Point mutations in a nanobody against a Bacteroides cyclic nucleotide-binding domain protein

The target is a cyclic nucleotide-binding domain protein from Bacteroides.

Target sequence, possibly a single domain of the protein: MNKSNMENIIKGIRQYYPVSDSSLEVLFSYMKKMELPKKHLLIHGGVLDRHVYFIEKGFCRSYCLRDGEEITIWFSREGDITFAMKDLYHNQPGYEYVELLEDCELYAIRIEDLNQIYETNIEIANWGRVIHQECL

Starting nanobody, numbered sequentially rather than by an antibody scheme: DVQLVESGGGLVQPGGSLRLSCAASGDFFRINLMGWYRQAPGKQRELVATISRRGRADYADSVKGRFTISRDNAKNTVYLQMNSLRPEDTAVYYCNAIVRLRDGDFTDYWGQGTLVTVSS

Computed backbone of the complex, before any changes:
């Protein structure tokens, strides 16, 4: 795992909890790197996704559809995470679409893997508690 | 329902400044995101800036460094400080609020708009 390629993600994590290098290495070992172009639709409303995405480079928005119109509900940038709320919290398809507004470098982790890390790594579990409280 | 009332539009010369205000009233509990969009004649409505409940701001590229969005939580009011105005900033500016519903879905509310004209 090359932490020099993930400086924005590390900064984003550490603004919420002082996660050690060894705990970061555990978290990163489950991640898959993705390089995706502007306008790519990362998450589709109504479709189960089961991932959390960490943004190293780029910019994206979350939107939902109401009466056929897009409602932009959030923006995410370097150091942020993005996901669909019902997907994460209820294992159900969410309402959110996530669209890349720039070419992005993302790191994806399966929600199942993240939950398993929470059970075995106290620092990552505390980070999760803090970040999810901030999102709710 | 949420009602949004914009103010502060007007006529200004290039290089000038204006400050827009958007006051939210009614059932503004659970407003997740507020922002400004603009629509020039013959163009689609476009994002200008947003600000979250926690104060995080995001800007369209065309206004970065010139516009600043801010929020007064006590007054439930959002401001858009527009500096170094250009003729291409001429548009009707609309305030927008995103409200999260009980089932986890979202809806939005819009103000009536305030006209900003930048001309010499």
């Amino acid at each position: 795992m090359n932490k020099s390629n993930m400086e924005n993600i590390i900064k984003g994590i550490r603004q919420y909890y002082p996660v050690s290098d060894s705990s970061l290495e555990v978290l990163f070992s489950y991640m898959k790197k993705m390089e995706l172009p502007k306008k790519h639709l990362l998450i589709h409303g109504g479709v189960l996704d089961r991932h959390v995405y960490f943004i190293e480079k780029g910019f994206c928005r979350s939107y939902c559809l109401r009466d056929g119109e897009e409602i932009t509900i959030w923006f995410s940038r370097e150091g942020d995470i993005t996901f669909a709320m019902k997907d994460l919290y209820h294992n159900q398809p969410g309402y959110e679409y996530v669209e890349l507004l720039e070419d992005c470098e993302l790191y994806a982790i399966r929600i199942e893997d993240l939950n398993q890390i929470y059970e075995t790594n106290i620092e990552i579990a505390n980070w999760g508690r803090v970040i999810h409280q901030e999102c709710l | 329902d949420v009602q949004l009332v914009e103010s502060g539009g007007g006529l200004v010369q290039p290089g000038g400044s204006l400050r827009l205000s958007c006051a939210a009233s009614g059932d503004f509990f659970r407003i997740n995101l507020m922002g400004w969009y603009r629509q020039a004649p013959g163009k689609q409505r476009e994002l200008v800036a947003t600000i979250s409940r926690r104060g995080r701001a995001d800007y369209a590229d065309s206004v970065k460094g010139r516009f600043t969005i801010s929020r007064d939580n006590a007054k439930n009011t959002v401001y858009l400080q527009m500096n170094s105005l250009r003729p291409e900033d001429t548009a009707v500016y609309y305030c927008n609020a995103i409200v999260r519903l009980r089932d986890g879905d979202f809806t939005d509310y819009w103000g009536q708009g305030t006209l900003v004209t930048v001309s010499s």

All structures and binding outcomes described here are computed predictions, not measurements.

Provided I98V is present, the binder's hold on the target is predicted to tighten. In the starting design, I98 of CDR3 rests against target I73, a strand residue. Valine, one carbon smaller, keeps that contact and also meets target I71. Elsewhere, binder N32 gains a hydrogen bond to the backbone of target I73, while binder L33 and S52 lose contact with target W74. The smaller side chain may let the binder settle differently along the strand. This design becomes the parent, the best so far and the basis for further mutation.

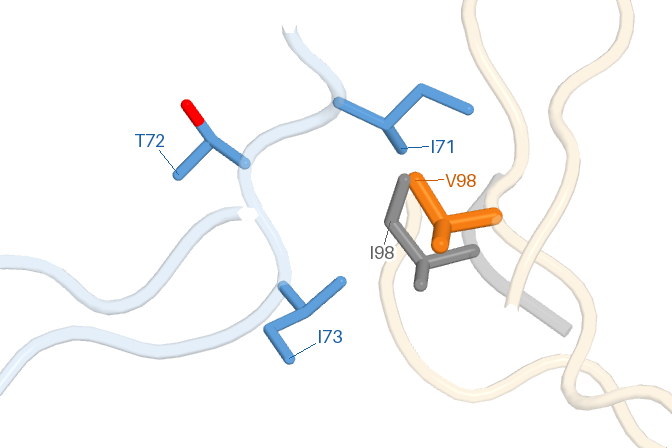
I98V, with the old side chain in gray, the new one in orange, and target I71, T72 and I73 in blue. The close-ups each come from a single predicted structure, whose polar contacts are dashed; a bond that most other predictions lack is treated as absent in the text.

With R56K, the design likely ranks alongside the parent in predicted binding. R56 in CDR2 forms a salt bridge with target D80 and lies against the similarly charged target R77. Lysine keeps the bridge, leaves R77 and donates a hydrogen bond to the backbone of target F75. Binder S52 regains target W74 and binder R54 bonds to the backbone of target Q133, but the N32 hydrogen bond disappears and binder D58 nears the like charge of D80. These changes appear to cancel, and the parent keeps arginine.

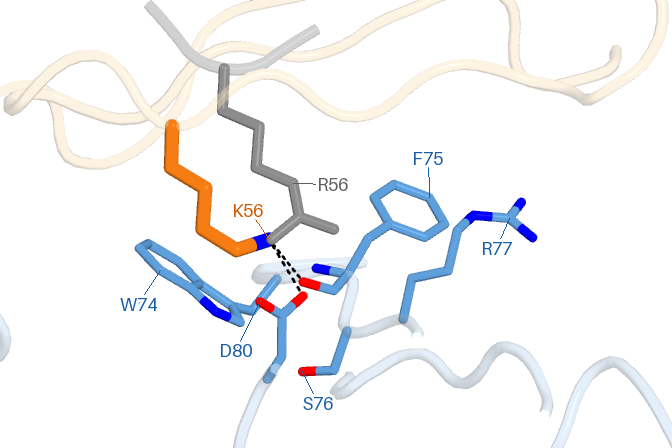
R56K beside target W74, F75, S76, R77 and D80.

For D58Y, the predicted outcome is a loss of affinity. D58 in CDR2 touches target F75 and pairs with the positive charge of target R77. Tyrosine spreads across target F59, F75, S76, R77 and D80, hydrogen bonding to D80 and the F75 backbone. However, the salt bridge goes, as do the binder's N32 hydrogen bond and the contacts of V98 with target I71 and R100 with target M85. Making room for the ring may cost more across the interface than it returns locally. The mutation is dropped.

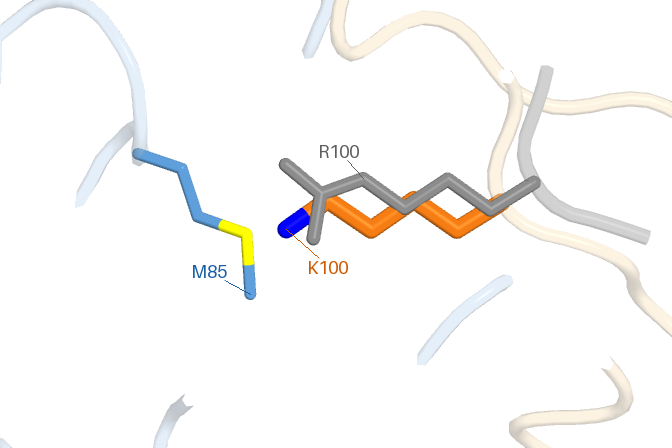
D58Y with target F59, F75, S76, R77 and D80.

L101D destabilizes the modelled complex relative to the parent. L101 in CDR3 only grazes target R66, and aspartate finds no lasting partner. The losses fall on its neighbors: binder R100 leaves target M85, and binder D105 loses both its salt bridge with R66 and its contact with target Y95.

Before that design and D58Y, however, comes R100K, whose predicted affinity matches that of the same parent. R100 in CDR3 lies against target M85, which lysine only brushes. Binder S52 regains target W74, while binder R56 stops packing against target R77. The arginine's contact with M85 seems to be dispensable or easily offset, and R100K is not adopted.

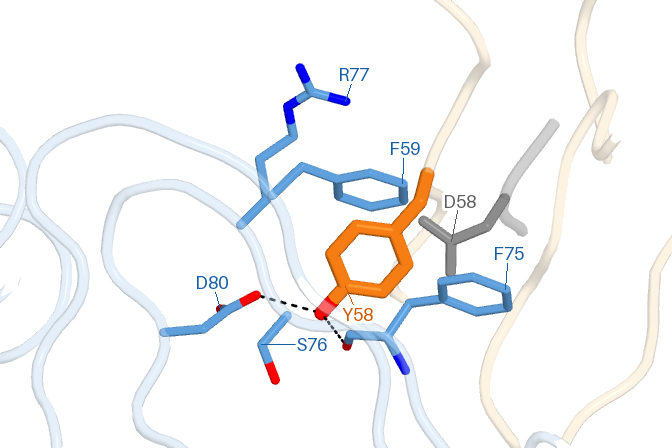
D58Y in close-up, with target F59, F75, R77 and D80.

The L101D variant, predicted to be an impaired binder, is likewise set aside. Its pattern of losses suggests that a residue with little direct contact can still support the shape of CDR3. An added negative charge in an already acidic loop may disturb that shape.

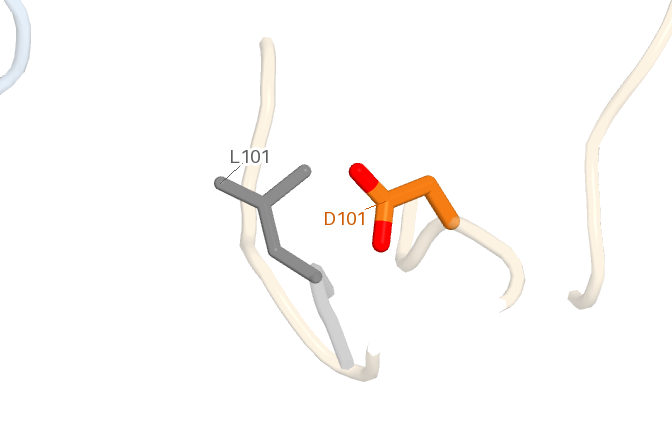
L101D, with the parent laid onto the new pose and no target residue close enough to be drawn.

Provided L33N is present, the binder's hold is expected to loosen sharply. In the parent, L33 of CDR1 makes a nonpolar contact with target I73. Asparagine is similar in size but polar, and the variant cannot be placed reliably on the target. Burying an amide against a hydrophobic side chain is a plausible penalty, although there are no dependable new contacts to inspect. Leucine stays.

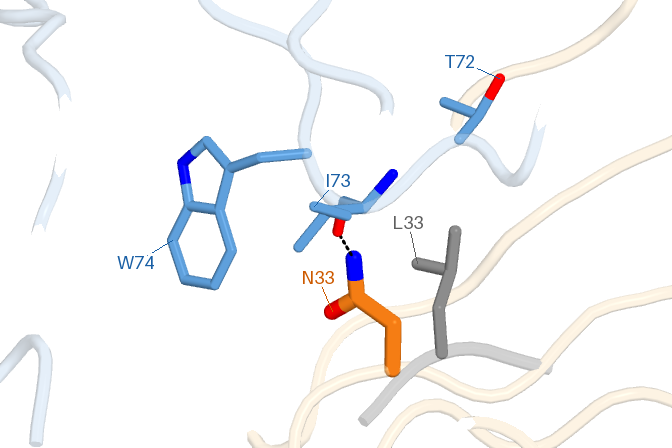
L33N near target T72, I73 and W74.

With F106K, the design likely ranks far below the parent in predicted binding. The ring of F106 in CDR3 sits against target C64 and I73, both strand residues. Lysine replaces that flat, nonpolar surface with a flexible, charged chain, and no convincing binding arrangement emerges. This patch probably needs hydrophobic cover, and the parent keeps phenylalanine.

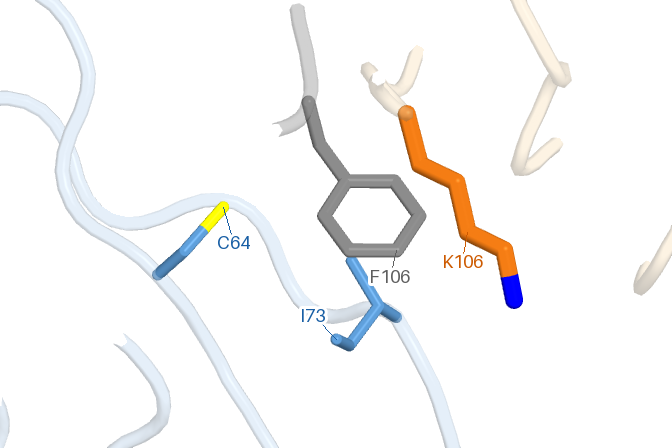
F106K with target C64 and I73.

For D58Q, the prediction is a loss of affinity. Glutamine gives up the aspartate's contact with target F75 and its salt bridge with target R77, and instead hydrogen bonds to target D80. In the binder framework, L47 reaches target F59 and D61 pairs with R77, while binder R56 moves off R77 and the N32 hydrogen bond is lost. The new interactions apparently do not repay those surrendered, and the mutation is discarded.

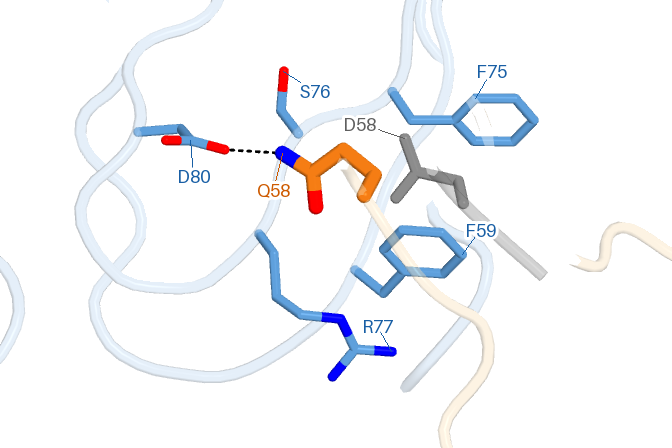
D58Q among target F59, F75, S76, R77 and D80.

L33A strongly destabilizes the modelled complex. Alanine keeps this CDR1 position nonpolar but removes most of the side chain that meets target I73, and the binder no longer takes up a well-defined position. Together with L33N, this suggests that the site needs bulk as well as hydrophobicity. The parent is unchanged.

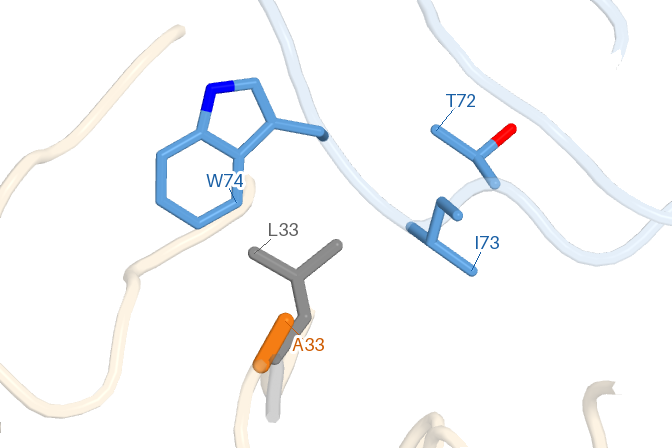
L33A laid onto the parent's pose, with target T72, I73 and W74.

The computed verdict on the L33V variant is a severely impaired binder. Valine is hydrophobic like leucine, but it is shorter and branches closer to the backbone. No trustworthy pose remains to show whether it could reach target I73. Leucine's length and shape therefore seem to matter, and even this conservative mutation is rejected.

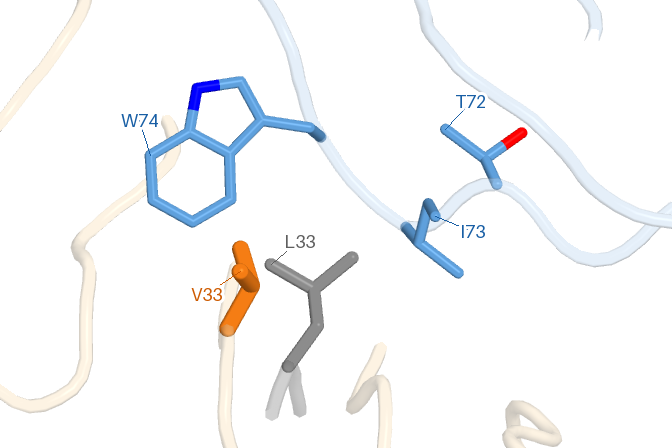
L33V beside target T72, I73 and W74.

Provided D58I is present, the binder is predicted to hold the target more tightly. Isoleucine forfeits the salt bridge with target R77 but keeps the contact with target F75 and adds target F59. Binder L47 also meets F59, binder S52 returns to target W74, and binder L33 shifts from target I73 to W74. The N32 hydrogen bond is lost, but binder R56 is relieved of the nearby like charge of R77. Set against tyrosine and glutamine, the result suggests that these target phenylalanines prefer a compact, wholly nonpolar partner. I98V+D58I becomes the parent.

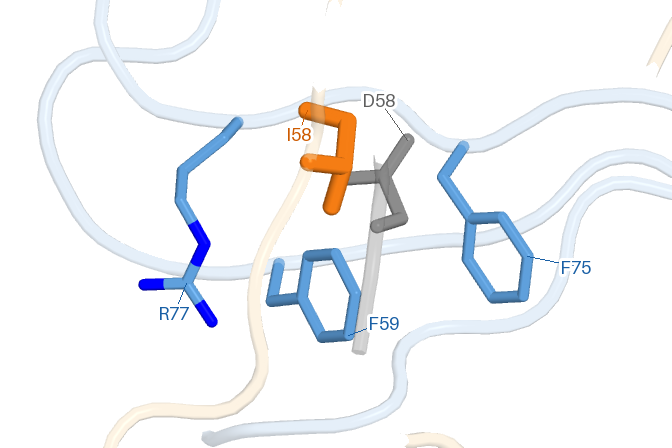
D58I with target F59, F75 and R77.

With D108M, the design is expected to rank far below this parent as a binder. D108 in CDR3 touches target I71. Methionine keeps that contact and extends to target R66, but the binder shifts on the target. Binder L33 trades target W74 for T72 and I73, binder N32 meets W74, and framework L47 loses target F59 and F75. The local gain may thus come at the expense of the aromatic patch. Aspartate is retained.

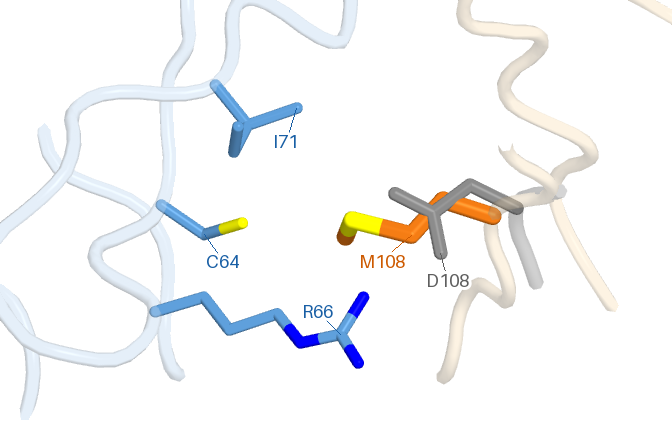
D108M, with the parent laid onto the new pose, beside target C64, R66 and I71.

For V98Y, the predicted outcome is a large loss of affinity. In the current parent, V98 sits against target I73, whereas the tyrosine variant has no reliable placement. Since valine outperforms the slightly larger isoleucine, a reasonable inference is that the space is too tight for an aromatic ring. Valine is carried forward.

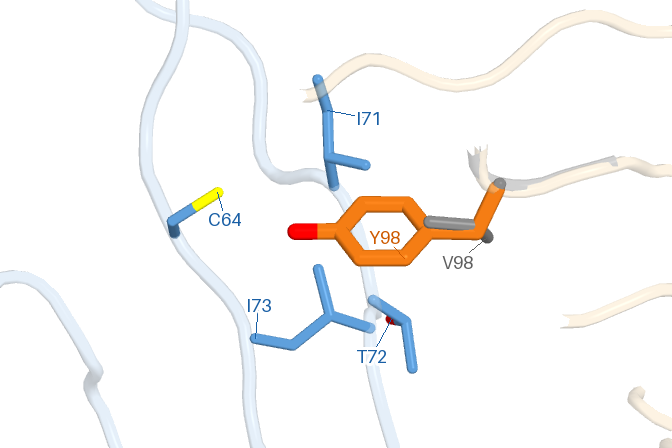
V98Y laid onto the parent's pose, with target C64, I71, T72 and I73.

L33P greatly destabilizes the predicted complex. Leucine now lies against target W74, and with proline the binding geometry becomes uncertain. Like the other replacements here, proline lacks leucine's nonpolar reach, and it may also distort the CDR1 backbone. The mutation is not kept.

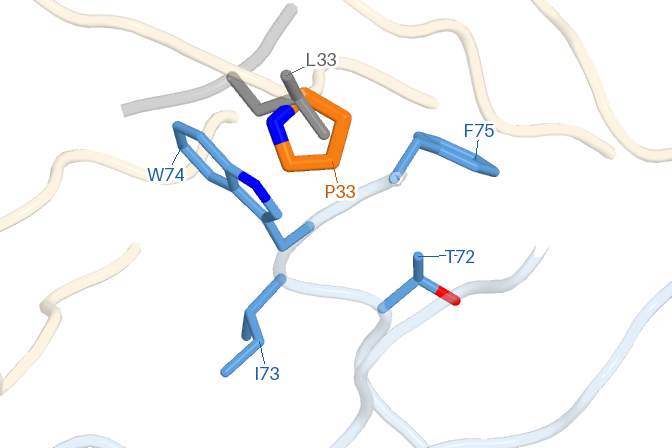
L33P near target T72, I73, W74 and F75.

The R56F variant is modelled as a much poorer binder. In this parent, R56 rests on target W74, hydrogen bonds to the backbone of target F75 and forms the salt bridge with target D80. Phenylalanine touches target F75 and R77 but can make neither polar interaction. Binder R30 and N32 gain hydrogen bonds to the target backbone, while L47 loses target F59, S52 loses target W74 and D61 loses a salt bridge with target R77. Given that lysine is tolerated in the earlier parent, a positive charge facing D80 is probably what matters. Arginine remains.

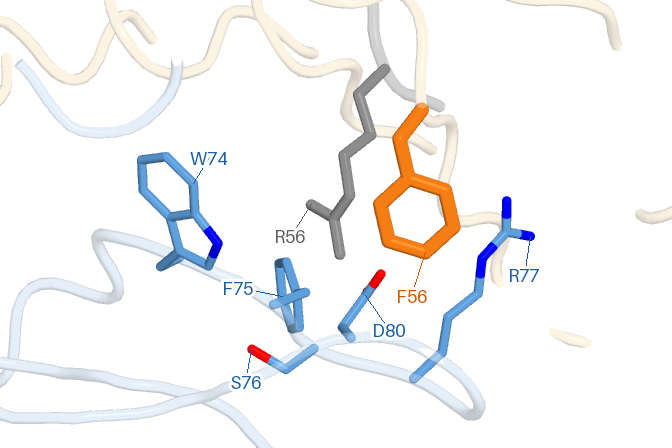
R56F with target W74, F75, S76, R77 and D80.

Provided G104M is present, the binder's predicted hold tightens greatly. G104 in CDR3 has no side chain and makes no persistent contact. Methionine reaches a helical part of the target and lies against M85, K86, Y89 and H90. Next to it, binder D103 gains packing and a salt bridge with target K86, plus a hydrogen bond to target Y95. The flexible, nonpolar side chain likely anchors the loop and positions its neighbor, extending the interface without an evident loss elsewhere. I98V+D58I+G104M becomes the parent.

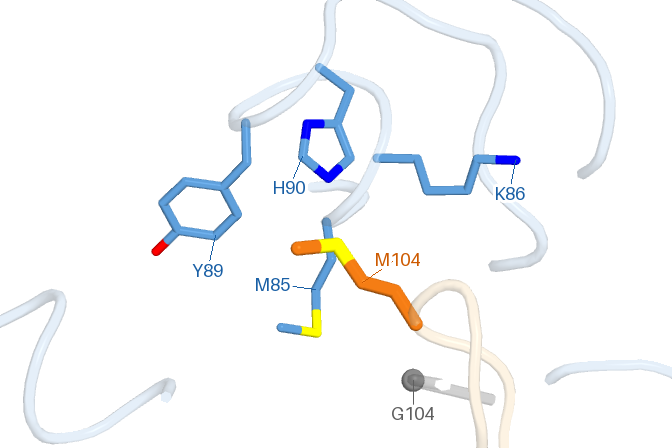
G104M, with the parent laid onto the new pose, beside target M85, K86, Y89 and H90.

With R53K, the design likely ranks level with the parent in computed binding. Arginine and lysine at this CDR2 position both just skim target L136. A swap that preserves charge at so marginal a contact would be expected to matter little, and the parent stands.

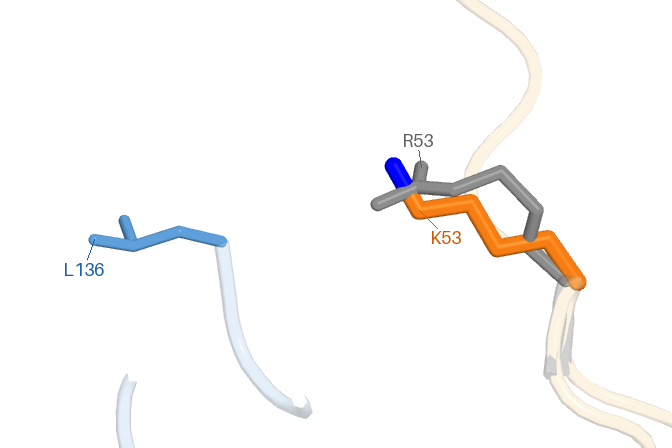
R53K next to target L136.

The best design overall is I98V+D58I+G104M, which is predicted to bind far better than the starting nanobody and has a confidently modelled interface.

Final sequence: DVQLVESGGGLVQPGGSLRLSCAASGDFFRINLMGWYRQAPGKQRELVATISRRGRAIYADSVKGRFTISRDNAKNTVYLQMNSLRPEDTAVYYCNAVVRLRDMDFTDYWGQGTLVTVSS

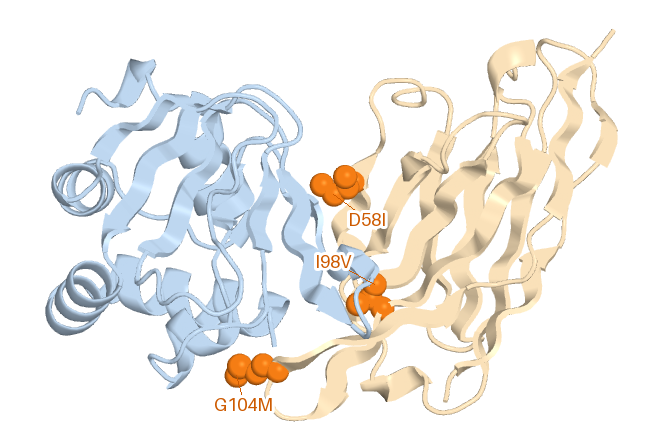
The whole final complex, with the target in pale blue, the binder in pale orange and the side chains changed by I98V+D58I+G104M as orange spheres.

The predictions favor a binder that covers the target's strands with closely fitted nonpolar side chains. Binder L33 lies on target W74, V98 and F106 meet target I73, and I58 covers target F59 and F75, supported at F75 by binder L47 and T50. Fit appears to count as much as hydrophobicity: among the residues tried, position 33 needs leucine, 98 prefers the small valine, 106 its aromatic ring and 58 a compact aliphatic group. The largest predicted gain comes from methionine at 104, which reaches the helical target residues M85, K86, Y89 and H90.

Around these contacts, the predictions favor complementary charges, most clearly a basic residue at binder position 56 facing target D80. The final model also pairs binder R54, D103 and D105 with target E134, K86 and R66, respectively, although those positions are not tested by mutation. Lysine is tolerated at binder positions 53, 56 and 100 without predicted benefit. The changes to avoid are shortening L33 or making it polar, tyrosine at 98, tyrosine or glutamine at 58, lysine at 106, phenylalanine at 56, aspartate at 101 and methionine at 108. Added contacts at one position appear to help only when the rest of the interface can accommodate them.